The target is the mRNA interferase RelE/StbE from Actinomycetes.

Target sequence: MTYEIIWEPRATNAALRFLKDDPVGLSAVYETVDTLAAEPRPANSIPYGSDDVLRLHIGDYRILYLIDDDVIRILVTHLGRVT

Starting antibody Fv, with heavy (HC) and light (LC) chains each numbered sequentially: VH: EVQLVQSGAEVKKPGESLKISCKGSGYKFTPLVIGWVRQMPGKGLEWMGIIIARLSFIRYSPSFQGQVTISADKSITTAYLQWSSLKASDTAMYYCARLLSGPEYDEFHWGQGTLVTVSS VL: DIVMTQTPLSSPVTLGQPASISCRSSQSVLDSNGRNYLYWLQQRPGQPPRLLIYEASKRASGVPDRFSGSGAGTDFTLKISRVEAEDVGVYYCMQDLDFTWTFGGGTKVEIK

Folding the sequences together gives this model.
């Protein structure tokens, strides 16, 4: 079962900014998020307020995503970088 | 080495549809980041739009918004430029190009071009 | 939208002499990190464009030392110190500050 991954505009806009100054780090984020399509709840994801909202750390980045099991979709809602 | 390979030349009539392709390989960084550029005979370069498929991002030049569709395949290896109804004024060379730059990184590569000729 | 204005339109030059091409943007192409998202492209006759200069002044790999870029913010210059026959073609400036590409109108360099 493969989830469709959709980026919400706020997360997309953050990713565009990071592509300009850290394309290597953003590529790692992109590749890791892509793996969620086959494994939406990996061991290194942390529930964030509910069982369907999770946070994942990738290098200096943190993402927030929502799993919708009814439509088999993952929605990337937030991307941030810790400096 | 980065390569952008475009589909072959097209000879079409006004009113026909067309979809041309740009397949990328050899990227140092994996996201498919493709811009489309028109060059009318004897004229300069005109940006049409950009796609970053894995980020759900497409942006069109205002001059081309609603005139063409930019898309990518599900495997995110090929970008497309598409017309629903060609006009003679669409006769031009069309390039795809990848630009992804930052500190110590300058990935700006161009496809070989696709010549589209639209004549009655 | 950032408008790129390029001068001259044509630059006929004697072999071995310098050429200078100017590009002005309607808005600064400088980001918050001090980088100028300004590119110079060369298009030889019958070929796709190729990158010469990125970040206003950095030469791309394989570009000869005779090409140099300078400027910041809104005013930029490409110089060819000694024009060779292979330098014939059209040169474009381009900006990509915010994933919206804009090109200058082009400058044709030709041997007189």
């Amino acid at each position: 079962m493969t989830y469709e991954i959709i980026w919400e505009p706020r997360a997309t806009n953050a990713a565009l900014r990071f592509l300009k100054d850290d394309p290597v780090g953003l590529s790692a984020v992109y590749e890791t998020v892509d793996t969620l399509a086959a494994e939406p709840r990996p061991a290194n994801s942390i529930p964030y307020g509910s069982d369907d909202v999770l946070r994942l750390h990738i290098g200096d980045y943190r993402i927030l995503y929502l799993i919708d099991d009814d439509v088999i979709r993952i929605l990337v809602t937030h991307l941030g970088r810790v400096t | 080495e980065v390569q952008l390979v475009q589909s072959g030349a097209e000879v079409k009539k006004p009113g026909e549809s067309l979809k041309i392709s740009c397949k990328g390989s050899g990227y140092k960084f994996t996201p498919l980041v493709i811009g489309w550029v028109r060059q009318m005979p004897g004229k300069g370069l005109e940006w049409m739009g950009i796609i970053i498929a894995r980020l759900s991002f497409i942006r069109y030049s205002p001059s081309f918004q609603g005139q063409v569709t930019i898309s990518a395949d599900k495997s995110i290896t090929t970008a497309y430029l598409q017309w629903s109804s060609l006009k003679a004024s669409d006769t031009a060379m069309y390039y795809c190009a990848r630009l992804l730059s930052g500190p110590e990184y300058d990935e700006f590569h161009w496809g070989q071009g696709t010549l589209v000729t639209v004549s009655s | 939208d950032i408008v790129m204005t390029q001068t001259p339109l044509s630059s006929p030059v004697t072999l071995g002499q310098p050429a200078s091409i100017s590009c002005r943007s309607s808005q600064s192409v400088l980001d918050s990190n001090g980088r100028n998202y300004l590119y110079w492209l060369q298009q030889r006759p019958g070929q796709p464009p190729r990158l010469l200069i990125y970040e206003a002044s950095k030469r791309a790999s394989g570009v000869p030392d005779r090409f140099s870029g300078s400027g910041a913010g809104t005013d930029f210059t490409l110089k060819i110190s000694r024009v060779e026959a292979e330098d014939v073609g059209v040169y474009y400036c381009m900006q990509d500050l915010d994933f919206t590409w804009t090109f200058g109108g082009g400058t044709k360099v030709e041997i007189k």

All structures and effects here are predictions, and real binding may differ.

The first candidate carries HC P31I, and predicted binding is improved. In CDR-H1, proline rests only against target Y30, while isoleucine also reaches L19, L26 and S27. Covering this largely hydrophobic patch seems to outweigh the loss of HC contacts with target W7 and T12. This becomes the template, the design that further mutations build on.

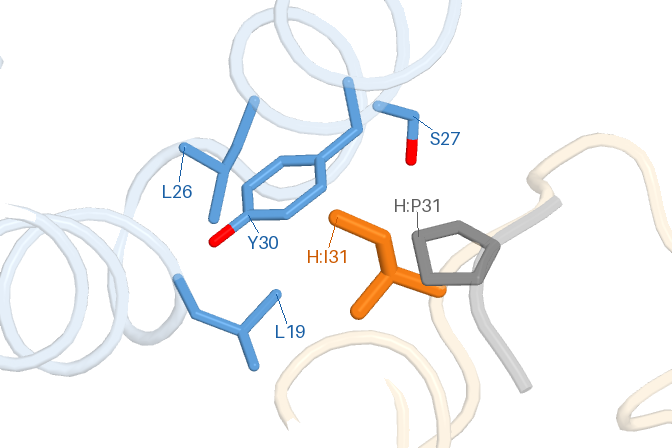
HC P31I, with the old side chain in gray, the new one in orange, and target L19, L26, S27 and Y30 in blue. Only one of the repeated predictions is pictured each time, with dashes for its possible hydrogen bonds; the description keeps to bonds found in a majority of the models.

LC F99Y, in CDR-L3, is predicted to bind better. The ring stays against target L16 and K20, loses L19, and adds a hydrogen bond to the L16 backbone. The new hydroxyl probably explains the gain, and tyrosine joins the template.

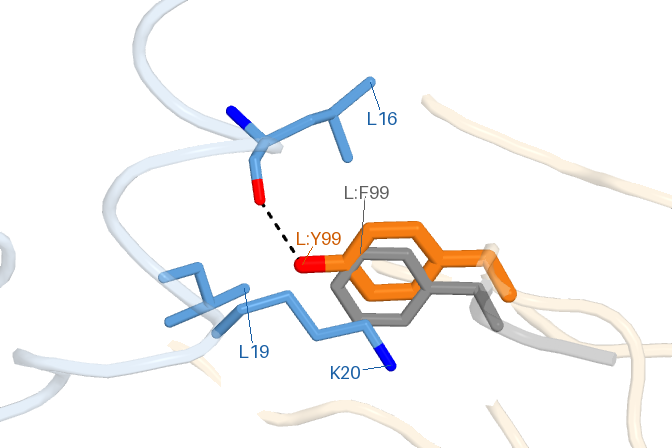
LC F99Y beside target L16, L19 and K20.

With HC T30M, predicted binding is reduced. Threonine only grazes target S27 and E31, whereas methionine lies against Y30 and E31. Crowding a charged glutamate with a greasy side chain may be unfavorable, and the template keeps threonine.

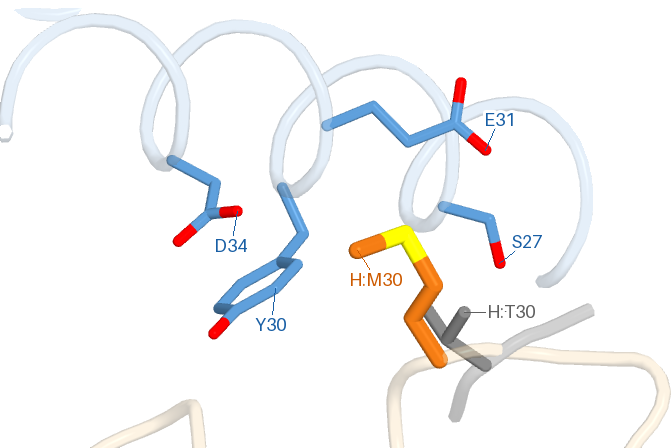
HC T30M near target S27, Y30, E31 and D34.

Combining HC F29Y with the reversions HC I31P and LC Y99F gives a large predicted loss. HC Y29 keeps target V24 and adds S27, but the isoleucine's broad packing and the LC hydrogen bond to target L16 disappear. Undoing both earlier gains is a likely cause, though HC F29Y may contribute.

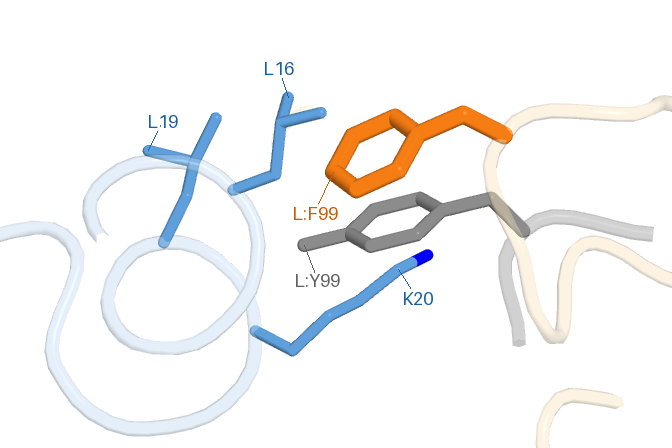
LC Y99F with target L16, L19 and K20.

HC I31H is predicted to bind much worse. Histidine hydrogen-bonds to the backbone of target P23 and retains L19, S27 and Y30, but gives up L26. A polar ring apparently suits this leucine-lined patch less well than isoleucine does.

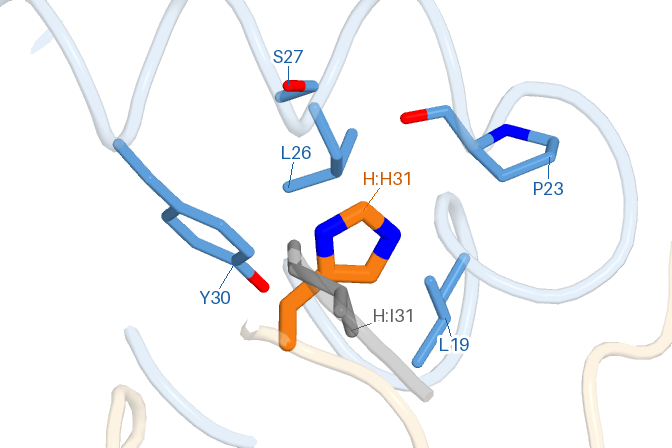
HC I31H among target L19, P23, L26, S27 and Y30.

In CDR-H2, HC F57L reduces predicted binding. Both side chains sit against target L16, so the contacts alone offer no explanation. The broader aromatic ring may simply cover it better.

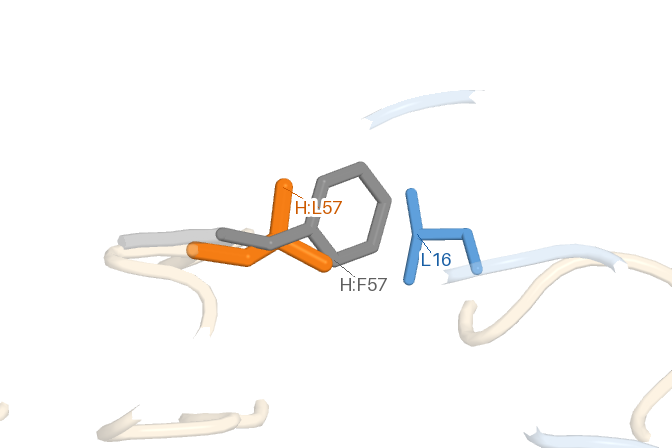
HC F57L next to target L16.

The next candidate combines HC T30G, R54A and G102L for a large predicted gain. HC position 30 remains marginal, while leucine in CDR-H3 settles onto target P23, which glycine only brushed. HC A54 gives up arginine's salt bridge to target D34, keeps Y30, and bonds to W7 through its own backbone.

Next door, HC L55 and S56 regain contacts with target W7, and HC L55 with target T12, although HC I31 now holds only target Y30. A smaller residue may let CDR-H2 seat more closely, but no single mutation can be credited. All three enter the template.

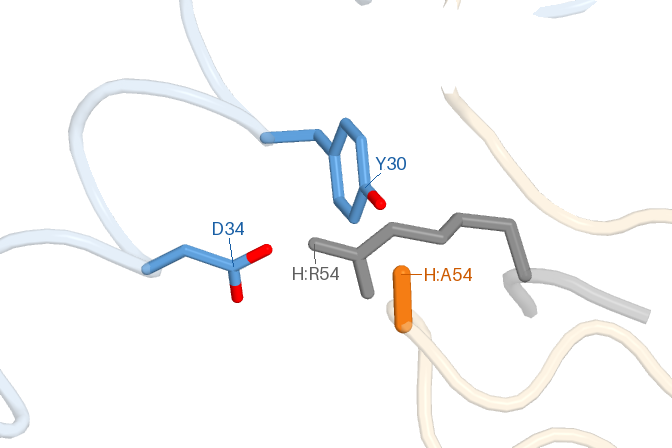
HC R54A with target Y30 and D34.

LC L97W brings a predicted loss. Leucine lies just within reach of target K20, and tryptophan finds no lasting contact. In CDR-L1, LC D31 loses its salt bridge to target R17 and LC N33 its hydrogen bond to target D21, suggesting that the bulk disturbs the neighboring loop.

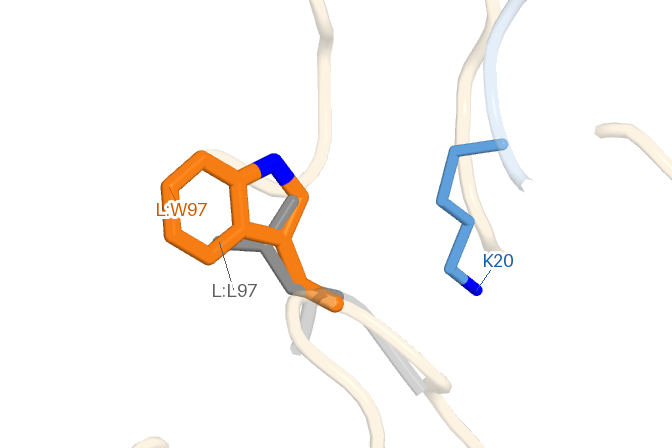
LC L97W near target K20.

Together, HC F29L, HC P103Y and LC Y99R are predicted to bind much worse. HC position 29 shifts from target V24 and S27 to P23, and HC Y103 makes a backbone-to-backbone hydrogen bond with target K20. LC R99 only skims the surface that tyrosine covered and loses the bond to target L16. Any of the three could be responsible.

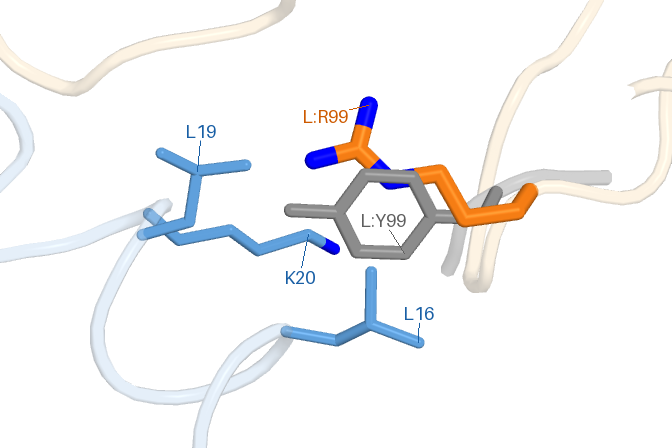
LC Y99R in the combined candidate, with target L16, L19 and K20.

On its own, LC Y99R greatly reduces predicted binding, so it could account for the previous result. Contacts with target L16 and L19 vanish, and a positive charge now sits beside target K20. Lost packing and charge repulsion probably both matter.

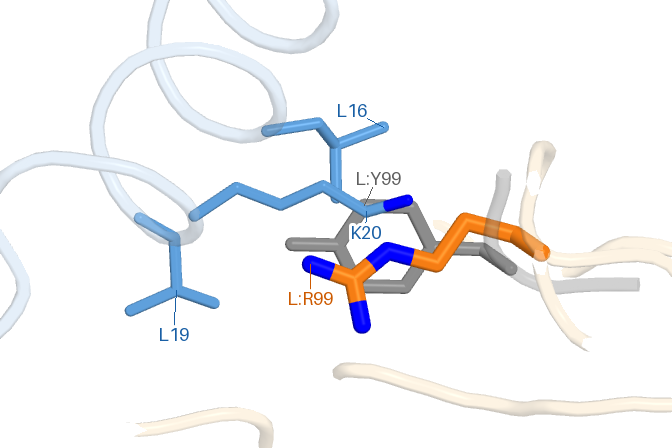
LC Y99R alone, with target L16, L19 and K20.

HC F57V produces a large predicted loss. Valine still meets target L16 but no longer reaches T12. Taken with the leucine result, this suggests that the site needs an aromatic ring's breadth.

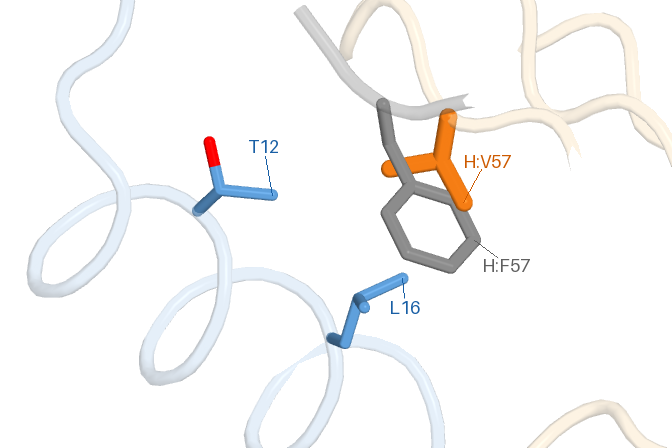
HC F57V beside target T12 and L16.

Predicted binding is reduced when HC F29S, I34V and F108L are combined. Serine abandons the ring's packing against target V24 and S27 and merely grazes E31, while CDR-H3 loses contacts with target L19 and P23. HC positions 34 and 108 have no stable target contact before or after, but could affect loop shape.

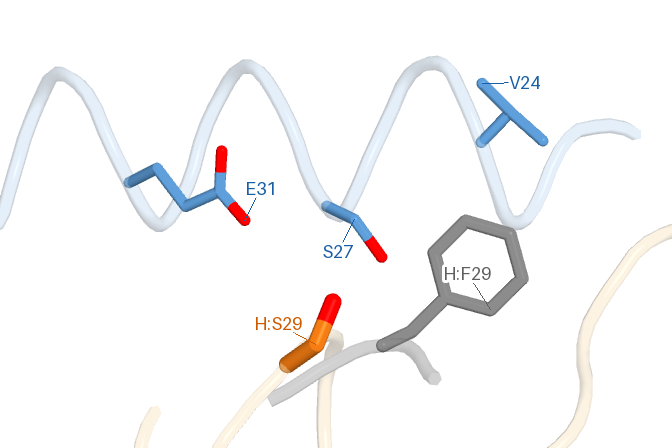
HC F29S near target V24, S27 and E31.

The HC L55M candidate is predicted to bind much worse. Methionine preserves the contacts with target T12 and A15 but trades W7 for L26. Leucine's branched tip may fit against the tryptophan in a way that a flexible, unbranched chain does not.

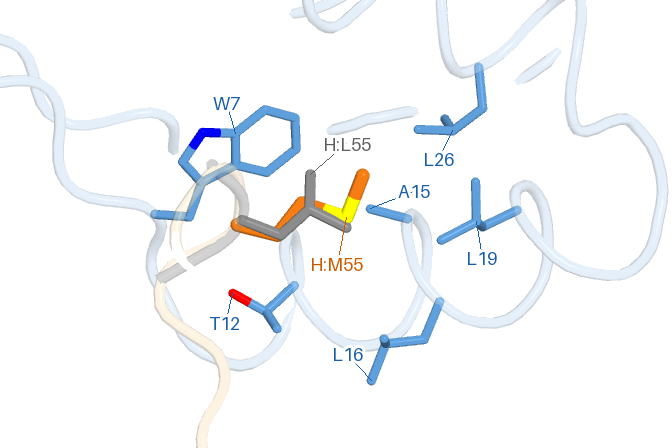
HC L55M among target W7, T12, A15, L16, L19 and L26.

A large predicted loss follows from HC S56A with LC D31P and D96T. None of the new residues holds a target contact. Gone are the serine's hydrogen bond to the target W7 backbone and the aspartates' salt bridges to target R17 and K20. These polar links seem valuable as a group, though their shares cannot be separated.

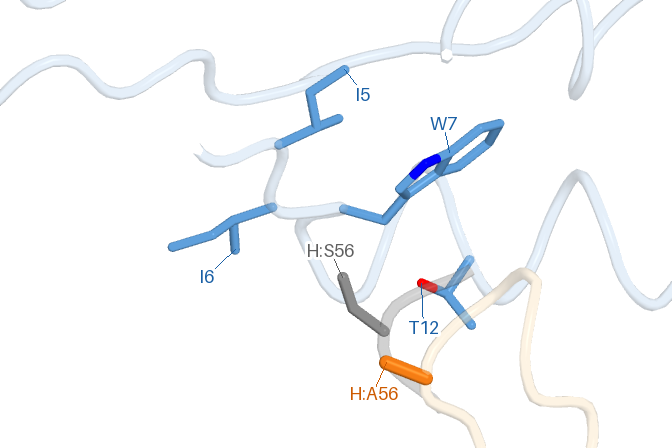
HC S56A beside target I5, I6, W7 and T12.

LC Y37W leaves predicted binding essentially unchanged. Either ring lies against target K20, so the site appears to tolerate a larger aromatic. The CDR-L1 links to target R17 and D21 also drop out here, which cautions against blaming other losses on them alone. The template keeps tyrosine.

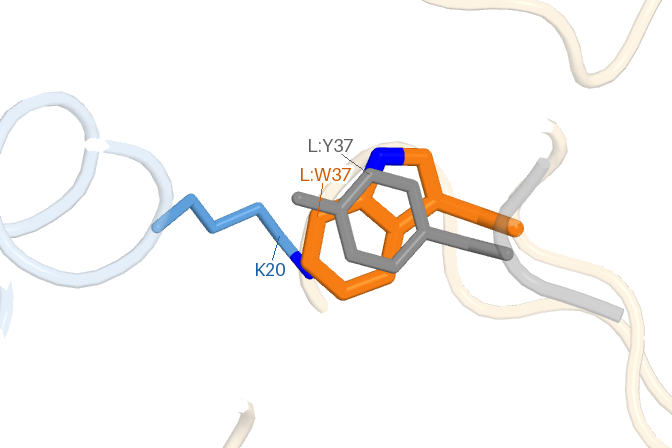
LC Y37W next to target K20.

HC G30T, L55I and S101L together reduce predicted binding. Threonine stays peripheral, isoleucine keeps leucine's contacts and adds target L16, and HC L101 moves onto target L19. Meanwhile, HC L100 loses that same residue and HC F29 leaves target V24 and S27. The new packing may displace better packing, but which mutation is responsible is unclear.

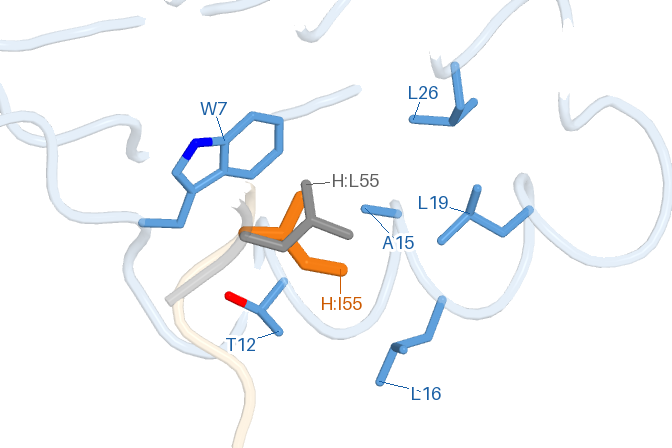
HC L55I among target W7, T12, A15, L16, L19 and L26.

The best design overall carries HC T30G, P31I, R54A and G102L plus LC F99Y, and is predicted to bind much better than the starting antibody.

Its sequence: VH: EVQLVQSGAEVKKPGESLKISCKGSGYKFGILVIGWVRQMPGKGLEWMGIIIAALSFIRYSPSFQGQVTISADKSITTAYLQWSSLKASDTAMYYCARLLSLPEYDEFHWGQGTLVTVSS VL: DIVMTQTPLSSPVTLGQPASISCRSSQSVLDSNGRNYLYWLQQRPGQPPRLLIYEASKRASGVPDRFSGSGAGTDFTLKISRVEAEDVGVYYCMQDLDYTWTFGGGTKVEIK

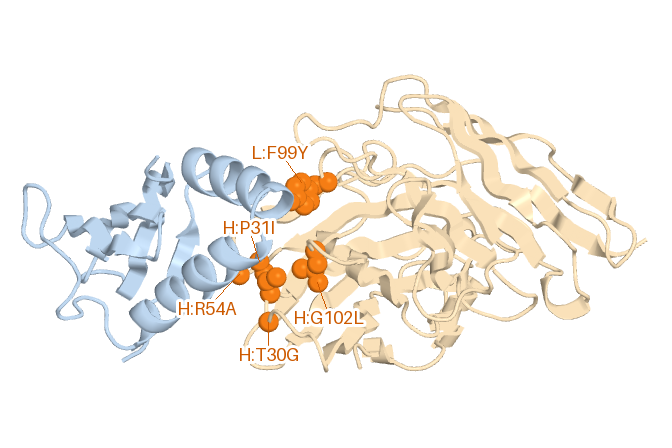
The final complex, with the target in pale blue, the binder in pale orange, and side chains that differ from the start as orange spheres.

Against this target, the predictions favor well-fitted hydrophobic side chains over the helices: phenylalanine at HC 29 for target V24 and S27, isoleucine at HC 31 for target Y30, and phenylalanine at HC 57 for target T12 and L16. Around target W7, they favor leucine at HC 55 beside a hydrogen-bonding serine at HC 56. Small residues at HC 30 and 54, with leucine at HC 102 on target P23, are favored as a set.

The light chain's favored arrangement surrounds target K20 with an aromatic at LC 37, aspartate at LC 96, and tyrosine at LC 99, which also bonds to the target L16 backbone. The predictions argue against positive charge at LC 99, histidine at HC 31, smaller aliphatics at HC 57, methionine at HC 30 or 55, and tryptophan at LC 97.